Antibody design review: a Mab-21-like domain

A tryptophan set among the leucines and isoleucine of a helical surface was the most distinctive residue of this site, which also took in acidic and polar side chains. The target was a Mab-21-like HhH/H2TH-like domain-containing protein from Protostomia, possibly a single domain of it, and the binder was an antibody Fv. Every structure and binding effect described here was predicted by computation, not measured.

Target sequence: MSFTEAEDRLLQNRTRCKCLSILKTLRDRNFDSIPITNYVLKSLVLYECEKHPNEHEWSDEQTLGDRLNGILLQLISCLQCRKCPHYFLPNVDLFKGKSIQTLDYAAKQCWQLTREMLINSHCLDGL

Starting design: VH: QVQLVQSGAEVKKPGSSVKVSCKASGGSFTYALYSWVRQAPGQGLEWMGGILVLFDETNYAQKFQGRVTITADESTSTAYMELSSLRSEDTAVYYCARKHSGHNAFPFWGQGTLVTVSS VL: DIQMTQSPSSLSASVGDRVTITCRASQSIRNDLNWYQQKPGKAPKLLIYAASKLQSGVPSRFSGSGSGTDFTLTISSLQPEDFATYYCQQDNYDSVTFGQGTKVEIK

Here is the predicted structure of the unmutated complex.
């Protein structure tokens, strides 16, 4: 099975695709996007799908918010540890070649977004 | 589903302190804001303060500033409220409540803990 | 702090009546207003959040409206189980304020 086929199979659910779309929009509105590529976000969504395999864990406003927060925490962990494993090739680091300054700045921005999502009921308006 | 179970009723003397626990199960403890709300007999709801667990960030109502301490223990998924220098007007039912991600409302409440302050 | 003032303080109504409770904020709170029902000896139950959104499991006879400073909770056809006290609550992260409550009694 190719990576593209496995990715498509795991993300074909409309809710998980919506989660990835929201993350891309949040990145574009709130961050310098240099280290947080589309494939970094896709890999993190795929990891979250393994932790939460059931549809009801994604399907309403509360559970989608919980998934988004979990993914942002994992992103922060990866940025702080300077390592983001590729979902299908865990020995491949998606942050390879990124400077410490770039990753630390992105981590600070992700922490600020995570806090804003937890305290501001309007953070996801229009998404 | 989220459940909040609080510690049992307490009878306290004026000048002492009380610490009420609120154990959470079901759902994420880390991504939540827990609040403490009290209700004196025959009275309305009064917010005391809350904690944003992930950031260990507390906010207290001005009325209780200096007397209330709210904490959280991630290892046991338990939030705590400690109220010091108790007076008879602190006699009330104390509720913990959990905000969920996505909006600033409290869909989950503990059963309440009656604290009676009497000499 | 933002003051929340409910009207009326109490009301009497018959089963089947349309009941309206109002809540006024001392300053604009956009749509950050929630409604709770509380029965004696029980914890509050969330009915409405974000001024107009119905909480899961709450009967559709409950509805909320308003924005800014003036908000309304409506029960379209009062049922016996709706005999309770109702609270509005402004939802601000660092300061939470409840209205004083409206007691709904059955005639």
């Amino acid at each position: 099975m190719s990576f593209t086929e496995a990715e498509d199979r795991l993300l074909q659910n409309r809710t998980r695709c919506k989660c990835l779309s929201i993350l891309k929009t949040l990145r574009d509105r709130n961050f310098d996007s240099i280290p947080i590529t589309n494939y970094v976000l896709k890999s993190l969504v795929l990891y979250e799908c393994e932790k939460h395999p059931n549809e009801h864990e994604w399907s309403d406003e509360q559970t989608l918010g919980d998934r988004l927060n979990g993914i942002l925490l994992q992103l922060i962990s990866c940025l702080q540890c300077r390592k983001c494993p590729h979902y299908f090739l865990p020995n491949v680091d998606l942050f390879k070649g990124k400077s410490i300054q770039t990753l630390d700045y992105a981590a600070k921005q992700c922490w600020q977004l995570t806090r804003e999502m937890l305290i501001n009921s309007h953070c996801l308006d229009g998404l | 589903q989220v459940q909040l179970v609080q510690s049992g009723a307490e009878v306290k003397k004026p000048g002492s302190s009380v610490k009420v626990s609120c154990k959470a199960s079901g759902g994420s403890f880390t991504y939540a804001l827990y609040s403490w709300v009290r209700q004196a007999p025959g009275q309305g709801l009064e917010w005391m303060g809350g904690i944003l667990v992930l950031f260990d960030e507390t906010n207290y109502a001005q009325k209780f500033q200096g007397r209330v301490t709210i904490t959280a223990d991630e290892s046991t998924s338990t939030a705590y409220m400690e109220l010091s220098s108790l007076r008879s007007e602190d006699t009330a039912v104390y509720y913990c409540a959990r905000k969920h991600s996505g909006h600033n409302a409290f869909p989950f409440w503990g059963q309440g803990t009656l604290v009676t302050v009497s000499s | 702090d933002i003051q929340m003032t409910q009207s009326p303080s109490s009301l009497s109504a018959s089963v089947g009546d349309r009941v309206t409770i109002t809540c006024r904020a001392s300053q604009s709170i956009r749509n950050d207003l929630n409604w709770y029902q509380q029965k004696p000896g029980k914890a509050p139950k969330l009915l409405i959040y974000a001024a107009s959104k119905l909480q899961s499991g709450v009967p559709s006879r409950f509805s909320g409206s308003g924005s800014g400073t003036d908000f309304t909770l409506t029960i379209s056809s009062l049922q016996p189980e709706d005999f309770a006290t109702y609270y509005c609550q402004q939802d601000n992260y660092d300061s939470v304020t409840f209205g004083q409550g409206t007691k709904v009694e059955i005639k």

Numbering runs sequentially along each chain and follows no antibody scheme. Binder residues are marked VH or VL.

In the starting model, CDR-H2 covered the hydrophobic patch. VH Leu54 and Phe55 lay against target Trp111 and Leu118, VH Leu52 also met Leu118, and VH Glu57 formed a salt bridge with target Arg115. VH Tyr31 rested on target Asn69, Gly70 and Leu73, and VH His100 and Phe108 on target Gln62. VL Arg30 and Asp32 met target His122, VL Tyr49 hydrogen-bonded to target Glu61, and VL Tyr93 touched target Ile119. This design was the first lead, and each variant was built from and compared with the current lead.

1. VH Leu52 to Met in CDR-H2 was combined with VH Ser101 to His in CDR-H3. Predicted affinity decreased sharply, and neither mutation was kept. The leucine had rested on target Leu118, while the serine had only grazed target Gln62, Gly65, Asp66 and Asn69. The variant could not be placed reliably on the target, so there were no new contacts to read. A histidine ring may have been too bulky so near the helix, or the flexible methionine may have fitted less well, but the two effects could not be separated.

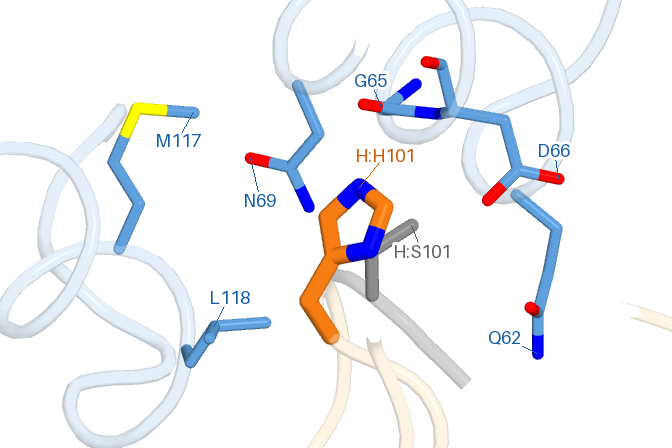
VH Ser101 to His, with the old side chain in gray, the new one in orange, and target Gln62, Gly65, Asp66, Asn69, Met117 and Leu118 in blue. The close-ups each come from a single predicted structure, whose polar contacts are dashed; the text goes by what most predictions agree on, which may be fewer bonds.

2. VH His103 to Tyr, in CDR-H3, left predicted affinity about the same and was not adopted. The histidine had made marginal contact with target Glu61 and Ser121, whereas the tyrosine settled against Glu61. The fuller contact from the larger ring brought no evident benefit.

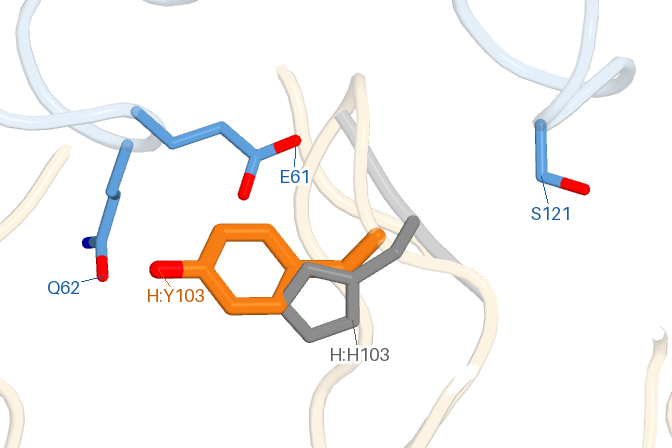
VH His103 to Tyr beside target Glu61, Gln62 and Ser121.

3. For VH His100 to Leu, also in CDR-H3, the predicted effect was neutral, and the current lead stood. Both side chains lay against target Gln62. This suggested that the position supplied simple surface contact, for which the polar nitrogens of histidine were not needed.

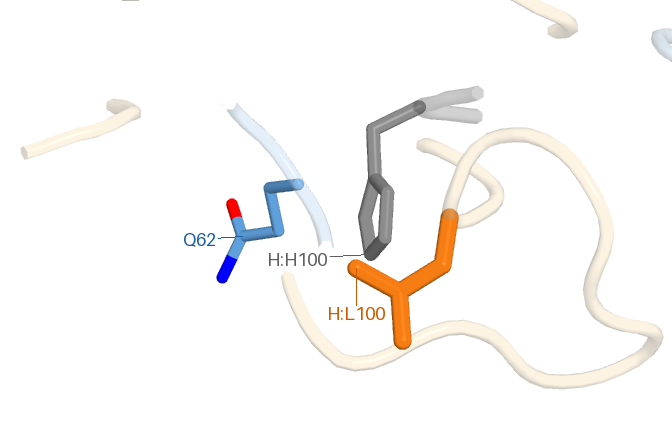
VH His100 to Leu beside target Gln62.

4. With VL Asp32 to His, in CDR-L1, the variant was far less likely to bind, by the model, and was dropped. The aspartate had hydrogen-bonded to target Ser121 and His122 and sat against the latter. After the mutation, no dependable binding arrangement emerged. A compact carboxylate is a good acceptor for serine and histidine donors, and a bulkier, largely neutral ring probably could not take over that role.

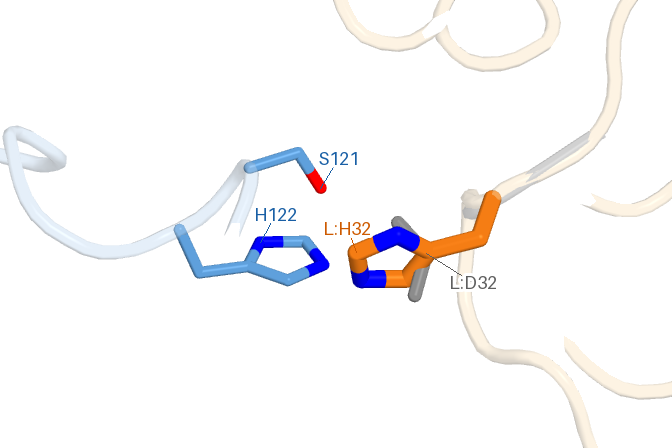
VL Asp32 to His near target Ser121 and His122, with the variant superimposed on the earlier design's pose.

5. VL Asn31 to Asp and VL Asp32 to Tyr were made together in CDR-L1. This variant was expected to be a much weaker binder and was discarded. The asparagine had only brushed target His122, while the aspartate had bonded to target Ser121 and His122. Again the model found no trustworthy placement. Losing VL Asp32 was the likelier cause, given variant 4, and a carboxylate one position earlier did not rescue it, although harm from that second mutation could not be excluded.

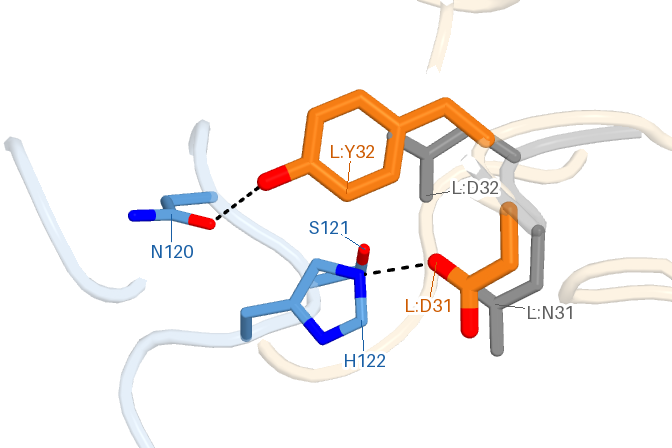
VL Asn31 to Asp and VL Asp32 to Tyr with target Asn120, Ser121 and His122.

6. VH Gly102 to Leu, in CDR-H3, increased predicted affinity, and the variant became the current lead. Glycine, having no side chain, had scarcely reached target Glu61 and Ser121. Leucine lay against target Glu61, Gly65 and Leu124. Nearby, VH His100 gained contact with target Glu61, and VH Ser101 formed backbone and side-chain hydrogen bonds to target Gln62. A glycine in a helix leaves a shallow hollow, so the leucine plausibly filled the space between target Gly65 and Leu124, burying nonpolar surface and steadying the loop.

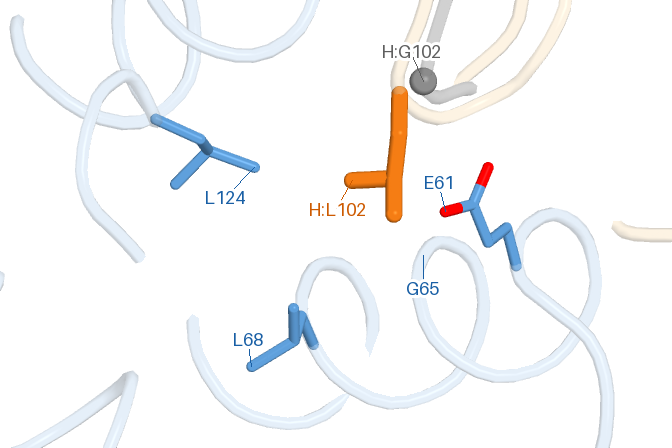
VH Gly102 to Leu with target Glu61, Gly65, Leu68 and Leu124.

7. VL Tyr93 to Leu, in CDR-L3, had a negative predicted effect and was not retained. The tyrosine had covered target Ile119, but the leucine met target Asn120 instead. A broad ring on a hydrophobic side chain was thus exchanged for an aliphatic group beside a polar amide, probably a poorer match.

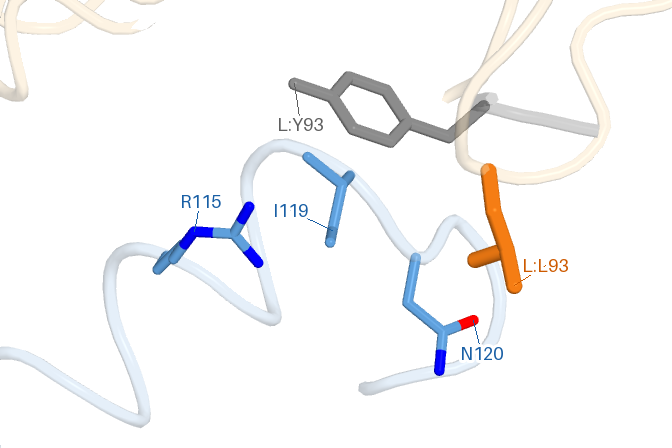
VL Tyr93 to Leu with target Arg115, Ile119 and Asn120.

8. VH Arg98 to His, at the base of CDR-H3, decreased predicted affinity, so the arginine stayed. It had lightly touched target Gln62 and Asp66, and the histidine kept only the slight contact with Gln62. VH Leu54, Phe55 and Ser101 gained contact with target Leu118. However, VH Lys99 lost its hydrogen bond to that residue's backbone, VH His100 left target Glu61, and the VH Ser101 backbone lost its bond to target Gln62. The long, positive arginine may have helped to position the loop along this acidic stretch.

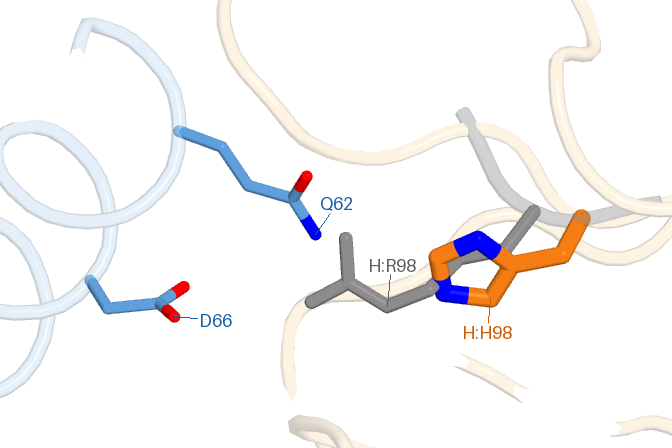
VH Arg98 to His near target Gln62 and Asp66.

9. VL Asp32 to Glu gave a variant expected to be a weaker binder, and it was set aside. Like the aspartate in the current lead, the glutamate hydrogen-bonded to target His122 and lay against it. Elsewhere, VH Leu54 gained contact with target Leu118, and VH Lys99 lost its bond to that residue's backbone. The contacts did not clearly explain the decline. Since the charge was preserved, the extra length may have been awkward to accommodate.

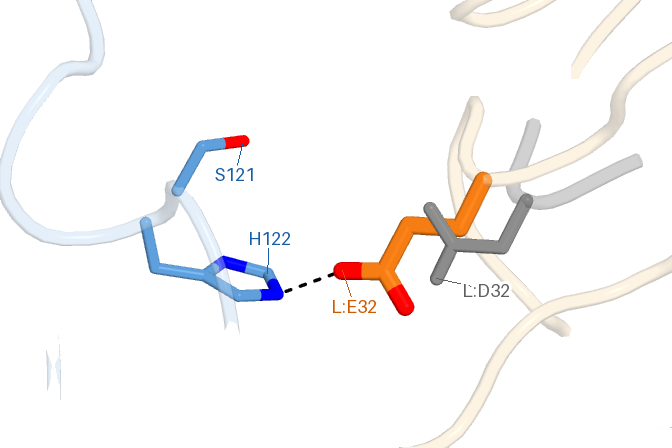
VL Asp32 to Glu beside target Ser121 and His122.

10. The predicted effect of VH Ser101 to Leu was strongly negative, and the current lead was unchanged. The serine had hydrogen-bonded to target Gln62 and Asp66, with its backbone also bonding to Gln62, and had fitted closely against target Gln62 and Gly65. Leucine touched target Gly65 and Leu118 but made none of those bonds. Added hydrophobic contact apparently could not repay the loss of a small hydroxyl among polar partners.

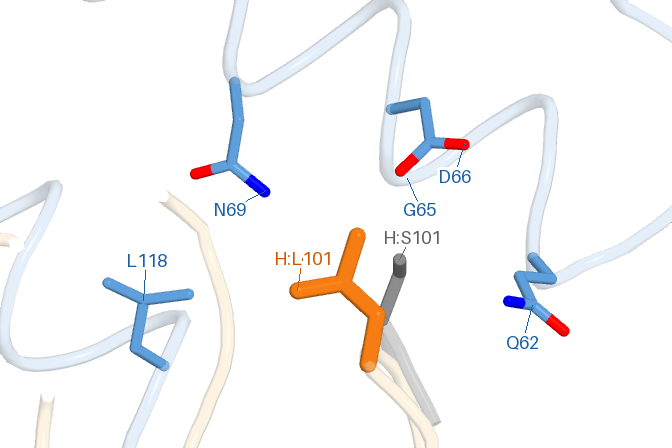
VH Ser101 to Leu with target Gln62, Gly65, Asp66, Asn69 and Leu118.

11. VH Ser101 to Asp made the design far less likely to bind, by the model, and was rejected. The aspartate preserved the hydrogen bonds to target Gln62 and the contact with target Gly65, and it bonded to the backbone of target Asp66. VL Tyr49 also gained contact with target Glu61. However, the new carboxylate sat close to that of target Asp66. Repulsion between like charges probably outweighed an otherwise plausible set of bonds.

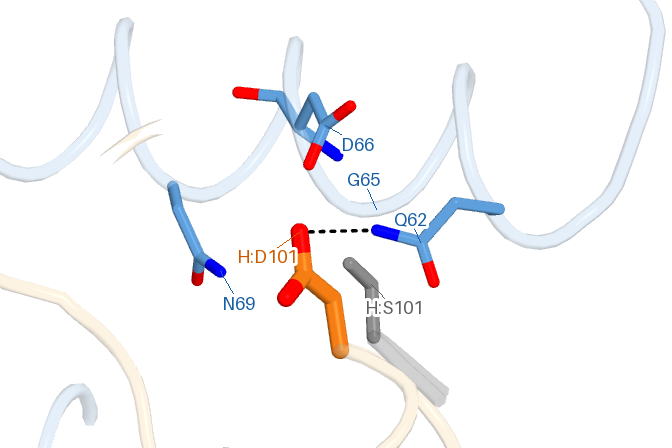
VH Ser101 to Asp with target Gln62, Gly65, Asp66 and Asn69.

12. VH Ser28 to Ala in CDR-H1 was paired with VL Asp94 to Pro in CDR-L3. The predicted effect was positive, and both mutations entered the current lead. The alanine rested on target Asp66, where the serine had made no lasting contact, while neither residue at VL position 94 steadily touched the target. VH Leu54 gained contact with target Leu118, VH Asn104 gained a hydrogen bond to target Asn120, and VH Lys99 traded its bond to the target Leu118 backbone for contact with Ile119. Proline may have stiffened its loop, and alanine may have added useful surface, but neither could be credited alone.

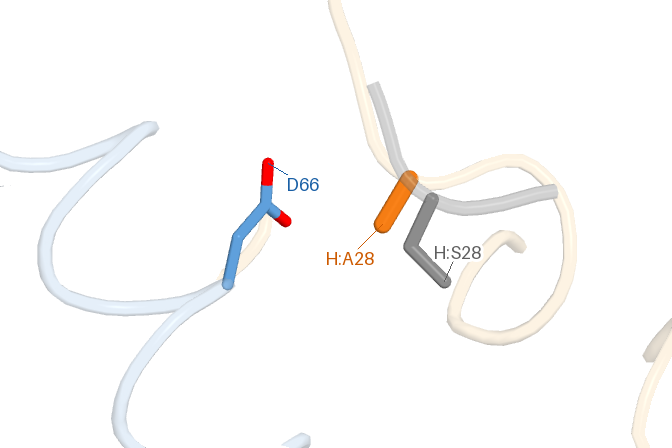
VH Ser28 to Ala beside target Asp66.

13. VH Ala28 to Ser, a reversion, came with VL Tyr93 to Trp. Predicted affinity was essentially unchanged, and the variant was not taken forward. The serine only skimmed target Asp66, the tryptophan covered target Ile119 as the tyrosine had, and VH Asn104 lost its bond to target Asn120. Either both mutations mattered little or their effects cancelled.

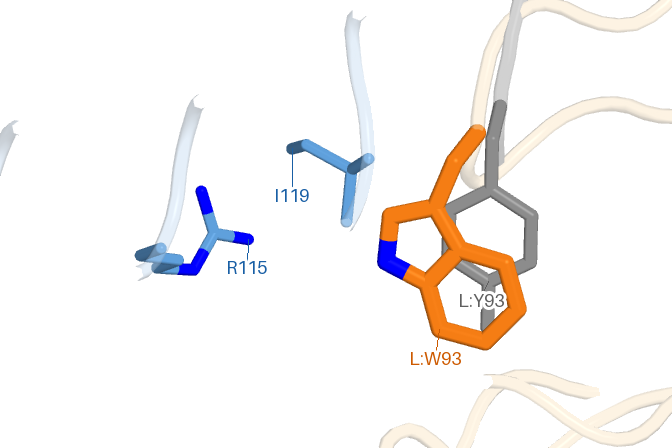
VL Tyr93 to Trp with target Arg115 and Ile119.

14. VH Ser101 to Pro was combined with the framework mutation VL Tyr49 to Phe. Predicted affinity decreased, and both were dropped. Proline lay against target Gln62 and Gly65, but it has neither a hydroxyl nor a backbone NH, and the serine's hydrogen bonds to target Gln62 and Asp66 disappeared. The tyrosine had by now only a glancing contact with target Glu61, and the phenylalanine had no steady one. Variants 10 and 11 made the proline the likelier cause, though it was not tested alone.

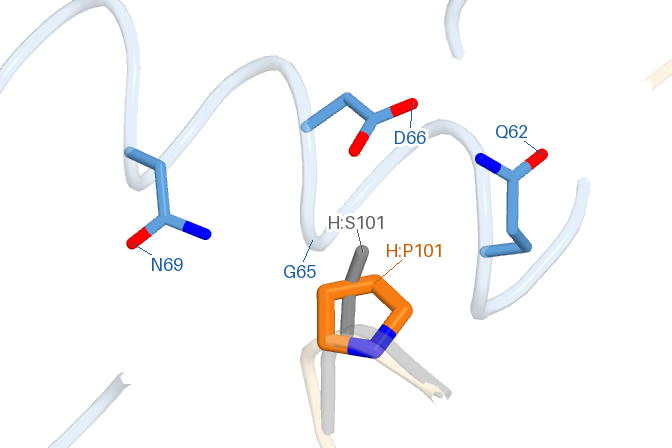
VH Ser101 to Pro with target Gln62, Gly65, Asp66 and Asn69.

15. With VH His103 to Tyr and VL Tyr93 to Trp together, the variant was about as likely to bind, by the model, as the current lead, which stayed. The histidine had lain against target Glu61 and hydrogen-bonded to it, whereas its replacement only grazed target Glu61 and Ser121. The tryptophan maintained contact with target Ile119. VH Ser101 exchanged its bond to target Asp66 for one to the target Gln62 backbone, and VH Asn104 lost its bond to target Asn120. These particular bonds therefore appeared dispensable or replaceable.

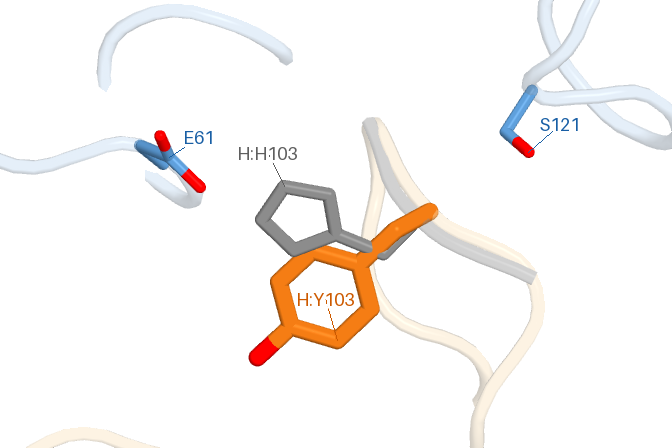
VH His103 to Tyr near target Glu61 and Ser121.

16. VL Tyr93 to Trp alone had no appreciable predicted effect and was not kept. Either aromatic side chain covered target Ile119. VH Lys99 regained its bond to the target Leu118 backbone, while VH Asn104 lost its bonds to target Asn120 and Ser121. Because the tryptophan was neutral by itself, variant 13 implied that VH Ala28 added little. That pointed, indirectly, to VL Pro94 as the more useful mutation in variant 12.

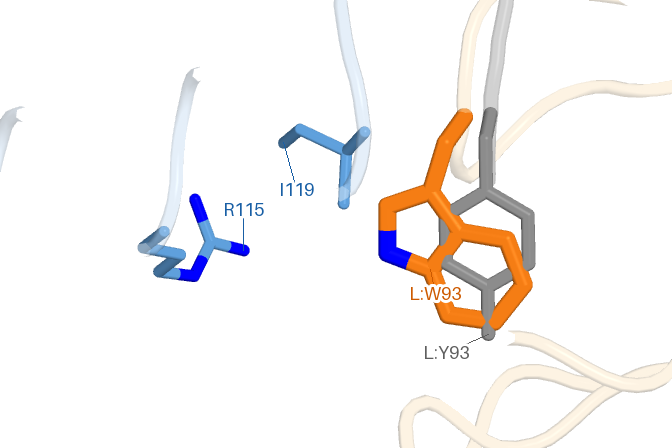
VL Tyr93 to Trp beside target Arg115 and Ile119.

The best design overall was variant 12, carrying VH Ser28 to Ala, VH Gly102 to Leu and VL Asp94 to Pro. It was expected to be a much stronger binder than the starting design, although confidence in its modelled interface was only moderate.

Final design: VH: QVQLVQSGAEVKKPGSSVKVSCKASGGAFTYALYSWVRQAPGQGLEWMGGILVLFDETNYAQKFQGRVTITADESTSTAYMELSSLRSEDTAVYYCARKHSLHNAFPFWGQGTLVTVSS VL: DIQMTQSPSSLSASVGDRVTITCRASQSIRNDLNWYQQKPGKAPKLLIYAASKLQSGVPSRFSGSGSGTDFTLTISSLQPEDFATYYCQQDNYPSVTFGQGTKVEIK

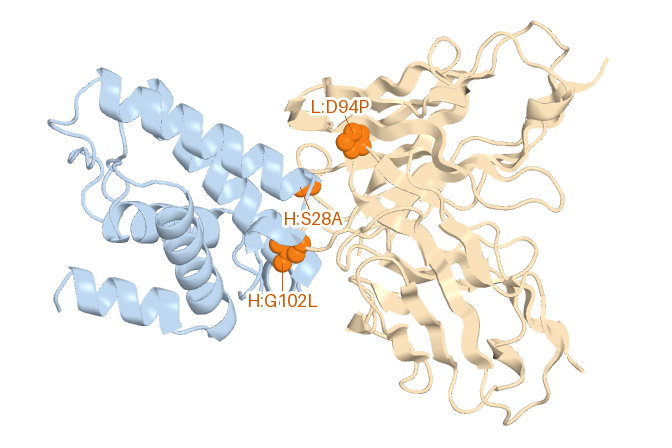
The whole final complex, with the target in pale blue, the binder in pale orange and the side chains that differ from the start as orange spheres.

The predictions favored a binder whose CDR-H3 fitted closely along the target helix from Glu61 to Asp66. That meant a hydrophobic leucine at VH 102 reaching target Gly65 and Leu124, next to a small, uncharged serine at VH 101 bonding to target Gln62 and Asp66. It also meant arginine at VH 98, which formed a salt bridge with target Asp66 in the final model. In VL, they favored a short aspartate at position 32 for target His122, an aromatic ring at 93 over target Ile119 and, less certainly, proline at 94. Hydrophobic CDR-H2 residues over target Trp111 and Leu118, VH Glu57 opposite target Arg115, and VH Tyr31 over target Leu73 were present in both the starting and final models, but none was tested alone.

VH positions 100 and 103 tolerated the replacements tried, without gain. The predictions disfavored bulk, negative charge or probably proline at VH 101, histidine at VH 98, leucine at VL 93, and every larger side chain tried in place of VL Asp32, even one of the same charge.